Scientist: The target is the bacterial phosphocarrier protein HPr, and the binder is a nanobody. Here are the sequences we start from.
Target, HPr: MKKFEYVIKEPVGIHARPASLLVKEASKFKSNIIIFRDEENANVKRLMSLMALGIKCSETVKFEVEGEDEEIAAEQMEKFCQLNL
Starting nanobody, the first parent: QVQLQESGGGLVQTGGSLRLSCKASGRFSKIFVMAWSRQAPGKQREFVASIFLKQDITYYSGSVKGRFTVSRDNAKETVYLQMNDLKPEDSAVYYCAADENPDVEPYSLDYDYWGRGTQVTVSS

A model of the two together, with the target as the first chain:
Amino acid sequence: MKKFEYVIKEPVGIHARPASLLVKEASKFKSNIIIFRDEENANVKRLMSLMALGIKCSETVKFEVEGEDEEIAAEQMEKFCQLNL
Amino acid sequence: QVQLQESGGGLVQTGGSLRLSCKASGRFSKIFVMAWSRQAPGKQREFVASIFLKQDITYYSGSVKGRFTVSRDNAKETVYLQMNDLKPEDSAVYYCAADENPDVEPYSLDYDYWGRGTQVTVSS
């Protein structure tokens, strides 16, 4: 299992457009990818669950990545956040 | 129960266009997501495109992005797949799929309802 944290810089947070792009990136990998907002969590590959978290700009989120491609998936997901969120 | 019927397939030359239709009968108002997949002879079924009907959010496989467009007509209870710049590699049986559960992975083929398919053949 790989873990990282990220502080959201996207002004609208993880709303429709950023959420749809995050889902697209996560869907490239076989690993299970879970995002945490405090006590709540969602499977990043599931658009509606992700949007339901209501993650906003300046919030810190945690990712947990587990699977056969977890190292590459976590690296690419963190890079995606840095470039797009 | 939802029944899905694809139409609009046929024979087209390379570079041509087709528009597929998927009519959902029974419970269209209950459908949250619809998708298109395809299967060529001797290959596994692959994801093509999906649409979350309430949010109007779409996803495309990399092989069709920029060439194919999903749209819908709620009054006709129909989703469309506009296929432009068709290539021989796009030849397949195209299947419509749907789910009433919003908590699906948009790139997966894990859908509750499936149509019978429509053949698309792209000639050289």
Which part of HPr does the nanobody cover?

Colleague: Residues are numbered sequentially along each chain. On the target, the site has a greasy side, with A16, V23, L47 and M48, and a polar, positively charged side, with K24, K45 and R46. S20, S27, N43 and S49 lie among them. On the binder, F32 in CDR1 and F52 and Q55 in CDR2 cover M48, while I57 rests on L47. Y59 reaches S20 and V23. In CDR3, P102 touches M48, D103 and E105 handle R46, S49, N43 and K45, P106 meets V23, and Y107 lies against K24 and S27. Structures and verdicts alike come from computation, not from the bench, so real binding remains unknown.

Scientist: Take a variant with three substitutions, F32Y, E105I and P106G. What happens?

Colleague: Computed binding goes down sharply, so the parent stays. F32 sat on the target's M48, E105 hydrogen-bonded to N43 and lay along K45 and R46, and P106 touched V23. The variant can't be placed reliably, so its new contacts are unknown. E105I removes a negative charge beside two positive residues, which may contribute, but the three changes can't be separated.

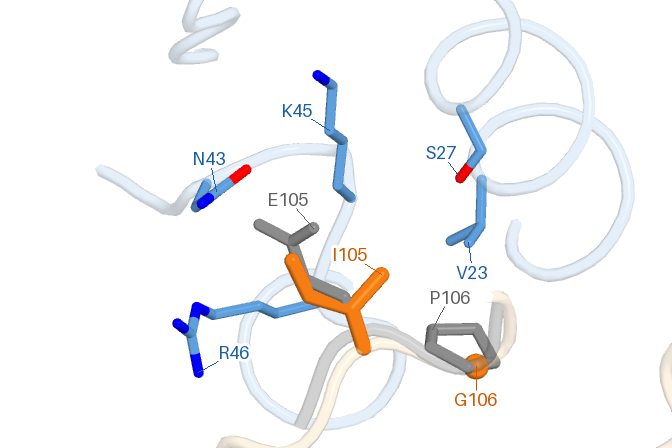
E105I and P106G near V23, S27, N43, K45 and R46, with the variant laid onto the earlier design's pose; old side chains are gray, new ones orange and target residues blue. Only one of the repeated predictions is pictured each time, with dashes for its possible hydrogen bonds; the description keeps to bonds found in a majority of the models.

Scientist: And V104I alone, in CDR3?

Colleague: Predicted affinity holds steady, and the parent is kept. V104 only grazes K45, R46 and L47 on the target, and I104 grazes R46 and L47. Swapping one nonpolar side chain for a slightly larger one at the rim of the contact probably matters little.

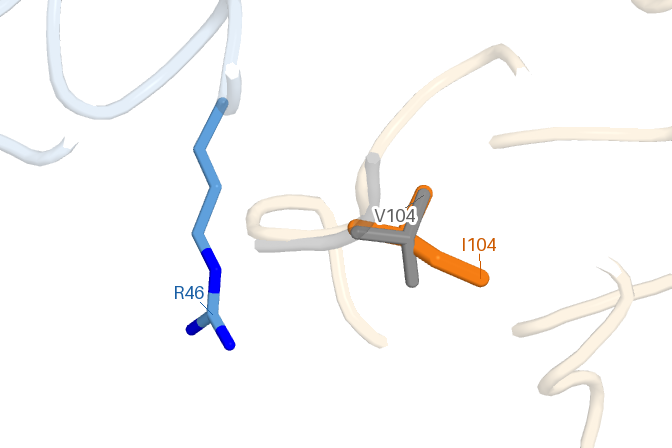
V104I beside the target's R46.

Scientist: Now V104I again, joined by P106V and Y107F.

Colleague: Computed binding goes up, and this variant becomes the parent. V106 keeps P106's contact with V23 and adds a backbone-to-backbone hydrogen bond with K45. F107 stays against S27 but no longer packs on K24. V104I was neutral alone, so the gain probably involves P106V, Y107F or both; the new backbone bond is one plausible source.

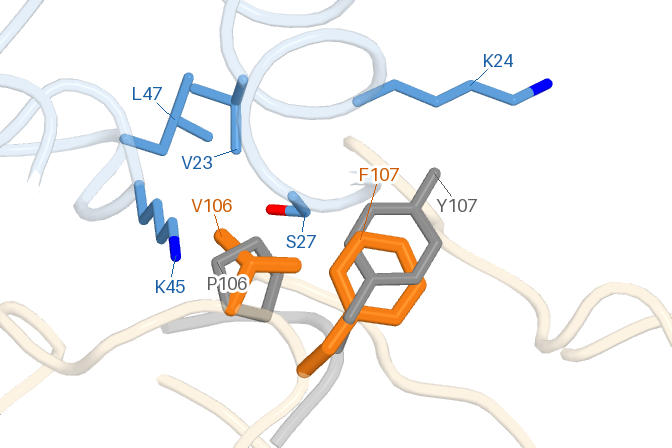
P106V and Y107F near V23, K24, S27, K45 and L47.

Scientist: With that parent, what does E105D do? The charge is the same.

Colleague: Predicted affinity decreases sharply, and the substitution is dropped. E105 hydrogen-bonds to the target's N43 and packs on K45 and R46. D105 forms a salt bridge with R46 but loses the N43 bond and the packing, and D103's backbone hydrogen bond to R46 disappears too. Aspartate's shorter side chain likely can't do glutamate's whole job.

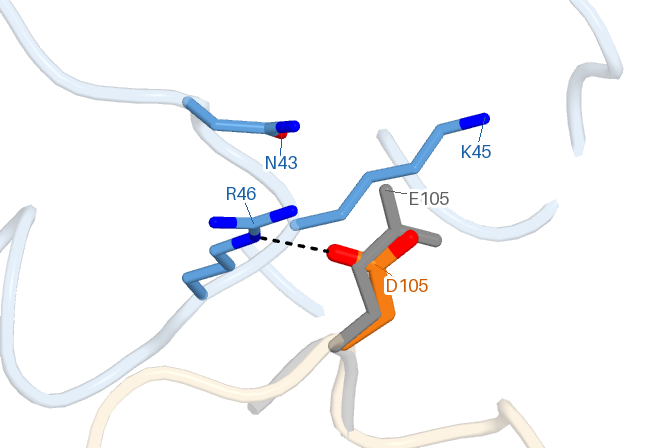
E105D near N43, K45 and R46.

Scientist: Next, Q55T, I57V and D103W together.

Colleague: The parent survives, because computed binding falls steeply. Before, Q55 covered M48, I57 covered L47, and D103 made a backbone hydrogen bond to R46 plus a hydrogen bond to S49. No trustworthy placement emerges for the variant. Replacing a charged residue with a bulky aromatic one next to R46 may hurt, though the two CDR2 changes could share the blame.

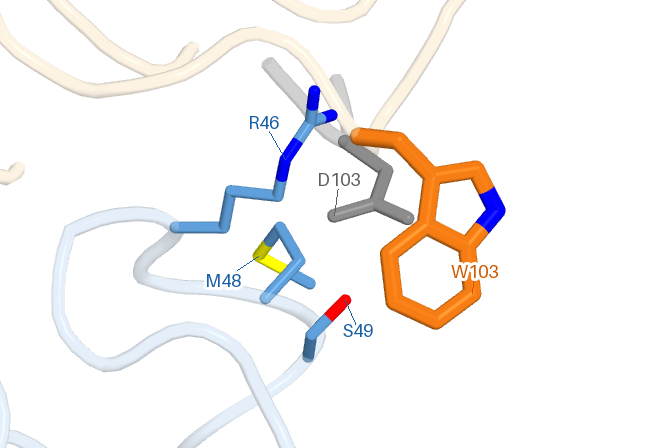
D103W near R46, M48 and S49, with the variant laid onto the earlier design's pose.

Scientist: What about I104L, E105K and V106L?

Colleague: Predicted affinity drops a long way, so none of the three is carried forward. I104 was a marginal contact, E105 held N43, K45 and R46, and V106 had V23 plus its backbone bond with K45. The model gives no dependable arrangement for the replacements. E105K sets a positive charge near K45 and R46, so repulsion is a reasonable suspect, but not an isolated one.

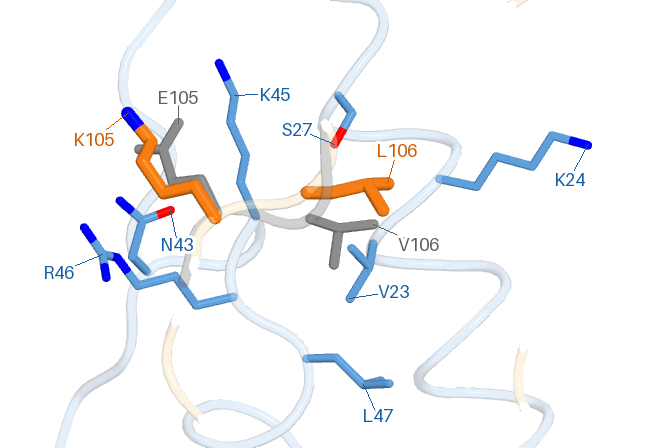
V106L and E105K near V23, K24, S27, N43, K45, R46 and L47.

Scientist: Then I57T, E105L and F107D?

Colleague: Computed binding goes down heavily, and the parent stands. The binder shifts on the target. T57 loses I57's hold on L47, and F52 and Q55 come away from M48. L105 packs on N43, K45 and R46 but can't hydrogen-bond to N43 through its side chain. D107 trades F107's contact with S27 for a salt bridge with K45. Y59 gains K24 and S27, and G62 a backbone bond with K28. The new polar contacts apparently don't repay the lost greasy ones, whichever substitution started the shift.

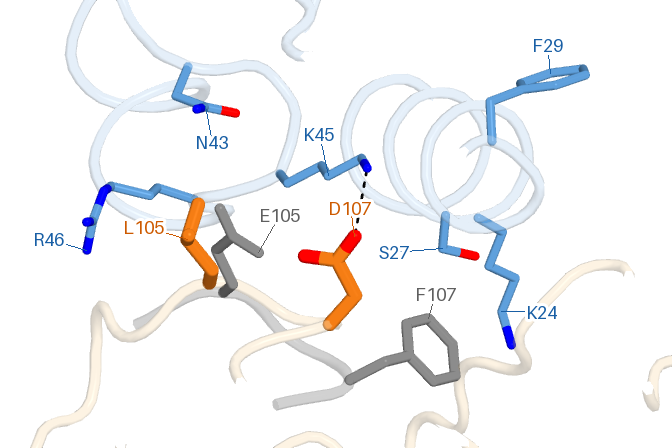
E105L and F107D near K24, S27, F29, N43, K45 and R46.

Scientist: Try a single substitution, P102W.

Colleague: Predicted affinity decreases, so P102 remains. Both P102 and W102 pack on the target's M48. With tryptophan there, F32 also reaches M48 and D103 packs on R46, but F52 loses M48. The larger ring system may be crowding F52 out.

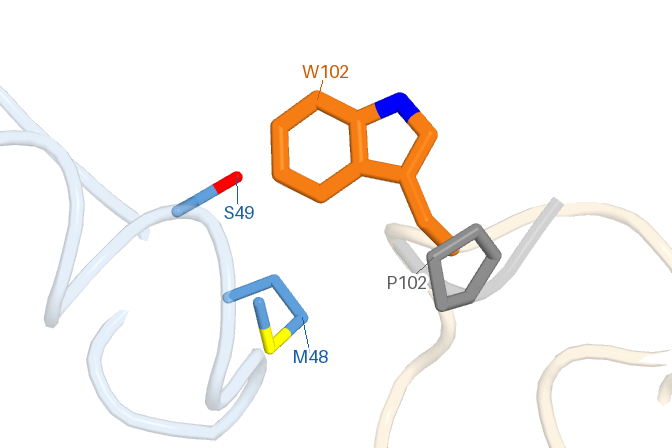
P102W near M48 and S49.

Scientist: And D103Q, which keeps the residue polar but removes its charge?

Colleague: That lowers computed binding, and the parent is unchanged. Q103 shows the same contacts as D103, a backbone hydrogen bond to R46 and a hydrogen bond to S49, so the contact list doesn't explain the loss. The missing negative charge near R46 is a likely reason.

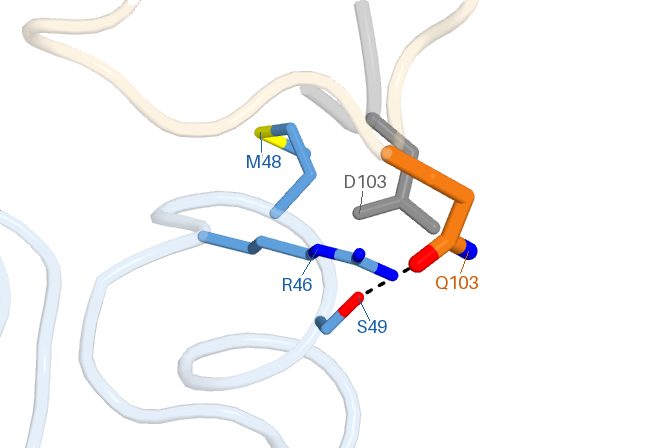
D103Q near R46, M48 and S49.

Scientist: I57N, Y59L and D103Y, all at once?

Colleague: A large fall in predicted affinity, and the parent holds its place. I57 was on L47; Y59 packed on S20 and V23, and its side chain hydrogen-bonded to S20's backbone; D103 served R46 and S49. The variant has no pose worth reading. I57N puts a polar group where a greasy one met L47, which may contribute, but the trio can't be untangled.

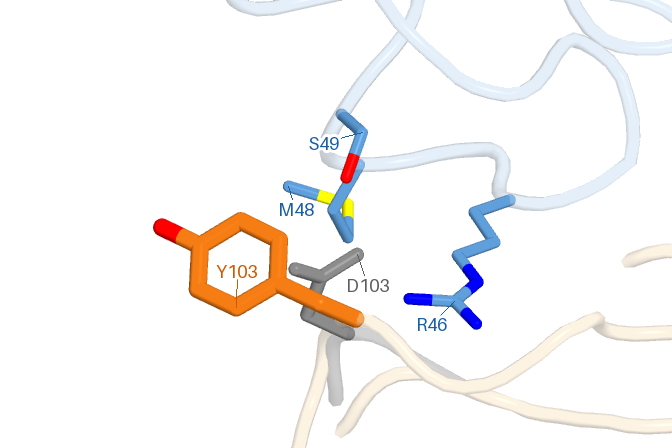
D103Y near R46, M48 and S49.

Scientist: Now three neighbours in CDR2: K54G, Q55L and D56G.

Colleague: Computed binding goes down, and the parent keeps its loop. L55 packs on the target's M48 just as Q55 does, and positions 54 and 56 have no lasting target contact before or after. The contacts therefore leave the drop unexplained. Two added glycines may make the loop too flexible, but that is only an inference.

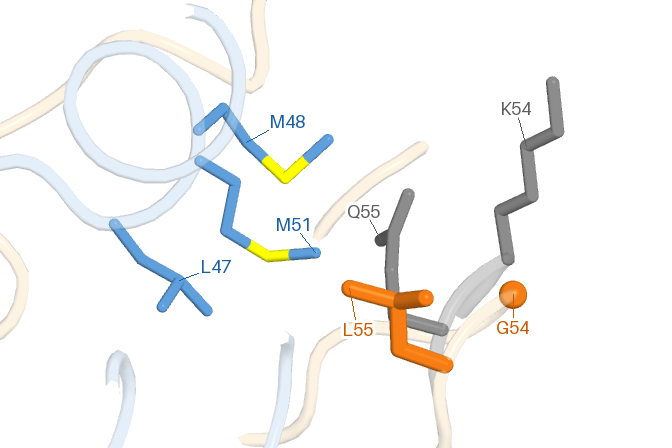
Q55L and K54G near L47, M48 and M51.

Scientist: D99N, near the start of CDR3?

Colleague: Predicted affinity increases, and the variant with N99 is the new parent. Neither D99 nor N99 holds on to the target, though I57 now also packs on A16. The substitution removes a negative charge, but the contacts don't show why that should help.

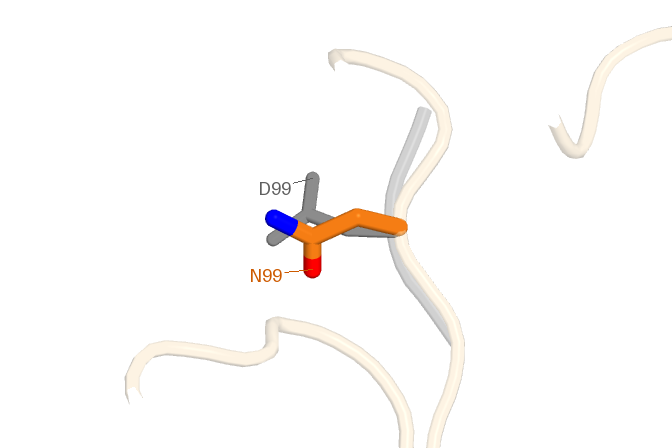
D99N, with no target residue close enough to be drawn.

Scientist: On that parent, F52V, I57R and D103N?

Colleague: Computed binding collapses, so all three are left behind. F52 covered L47 and M48; I57 packed on A16, S20 and L47; D103 had a salt bridge and a backbone hydrogen bond with R46, packed on M48 and hydrogen-bonded to S49. The variant can't be positioned with any certainty. A charged arginine replacing isoleucine among greasy residues is a plausible culprit, alongside the other two.

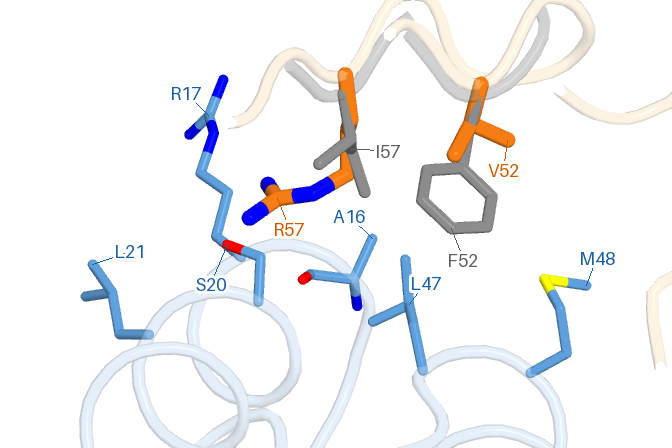
I57R and F52V near A16, R17, S20, L21, L47 and M48, with the variant laid onto the earlier design's pose.

Scientist: Back to position 102, this time with P102T.

Colleague: Predicted affinity goes down, and proline stays in the parent. T102 loses P102's contact with the target's M48, and D103 packs on R46 but gives up its salt bridge there. Threonine is more polar, which probably suits M48 less well.

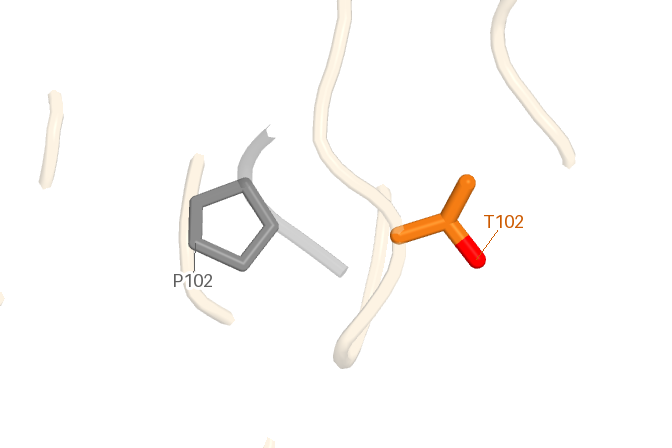
P102T, with the old binder laid onto the new pose and no target residue close enough to be drawn.

Scientist: F52L keeps that position greasy. How does it do?

Colleague: Badly: computed binding drops by a wide margin, and F52 is retained. L52 packs on M48 but not on L47, and I57 loses A16. Leucine lacks phenylalanine's broad aromatic face, which may be what this patch needs.

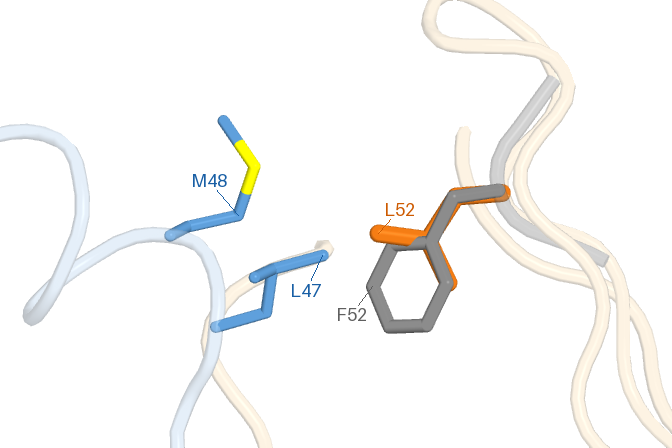
F52L near L47 and M48.

Scientist: E105D again, now with N99 in the parent?

Colleague: The large fall in predicted affinity repeats, and E105 stays. Here E105 hydrogen-bonds to N43 and packs on K45, whereas D105 only brushes K45 and R46. D103 also loses its salt bridge with R46. The shorter side chain again looks like the likely reason.

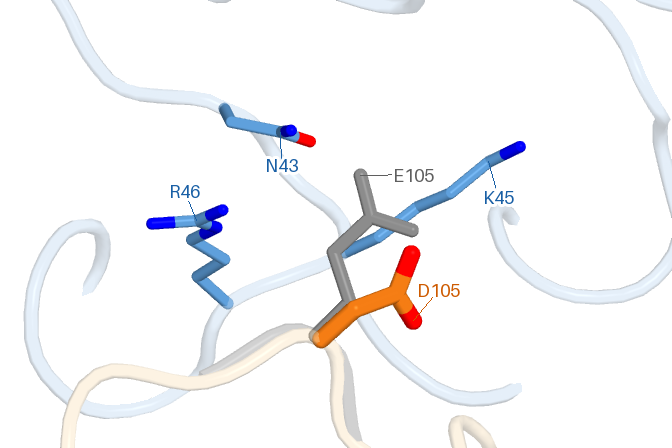
E105D near N43, K45 and R46.

Scientist: And Y59F, which removes just a hydroxyl?

Colleague: Computed binding goes up, and the variant becomes the parent. Y59's side chain hydrogen-bonded to the backbone of S20 and packed on S20 and V23. F59 gives up that bond but packs on S20, V23, K24 and L47. The wider nonpolar contact probably outweighs the lost hydrogen bond.

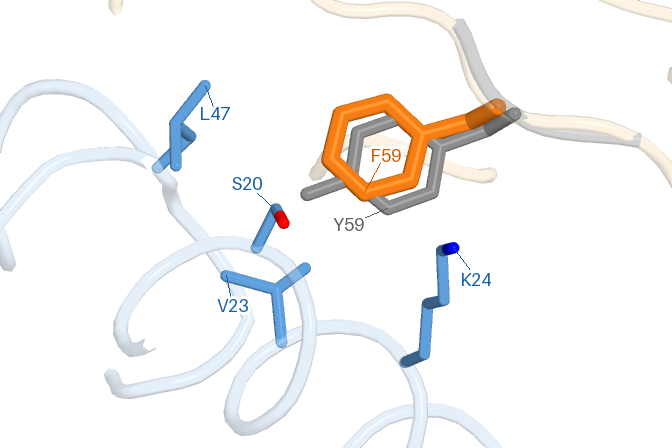
Y59F near S20, V23, K24 and L47.

Scientist: Which design is best overall?

Colleague: This last parent, which carries Y59F, D99N, V104I, P106V and Y107F. Its predicted affinity is far above that of the starting nanobody.
Final nanobody: QVQLQESGGGLVQTGGSLRLSCKASGRFSKIFVMAWSRQAPGKQREFVASIFLKQDITFYSGSVKGRFTVSRDNAKETVYLQMNDLKPEDSAVYYCAANENPDIEVFSLDYDYWGRGTQVTVSS

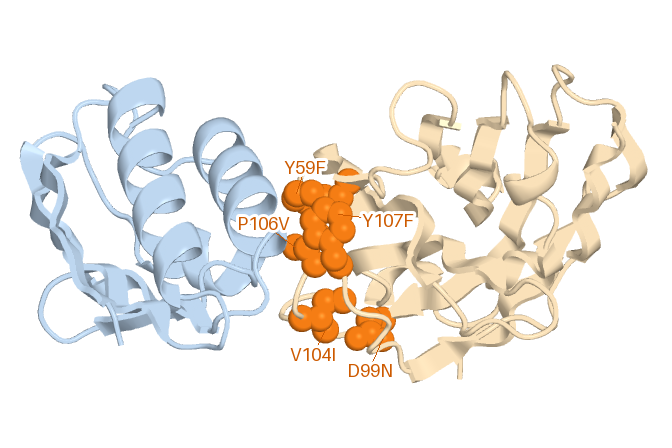
The whole final complex, with the target pale blue, the binder pale orange and the side chains that differ from the start shown as orange spheres.

Scientist: So what does this target want from a binder?

Colleague: The predictions favor a greasy CDR2 surface over A16, V23, L47 and M48. Position 52 wants phenylalanine; even leucine falls far short. Position 59 prefers phenylalanine to tyrosine. Isoleucine suits 57, though its replacements were tried only in company, as were those of Q55.

In CDR3, they favor a compact proline at 102, since both tryptophan and threonine lower computed binding. Aspartate belongs at 103, near R46, where even glutamine does worse. Glutamate belongs at 105, long enough to reach N43 while lying along K45; aspartate fails there twice. Valine at 106 and phenylalanine at 107 came in together, so their shares are unknown. Position 104 accepts valine or isoleucine, and N99 helps for reasons the contacts don't reveal.

What to avoid is shortening E105, removing the charge at 103 or trimming the aromatic ring at 52. Polar or charged residues at 57, and a positive charge at 105, also look risky, but those cases came mixed with other substitutions.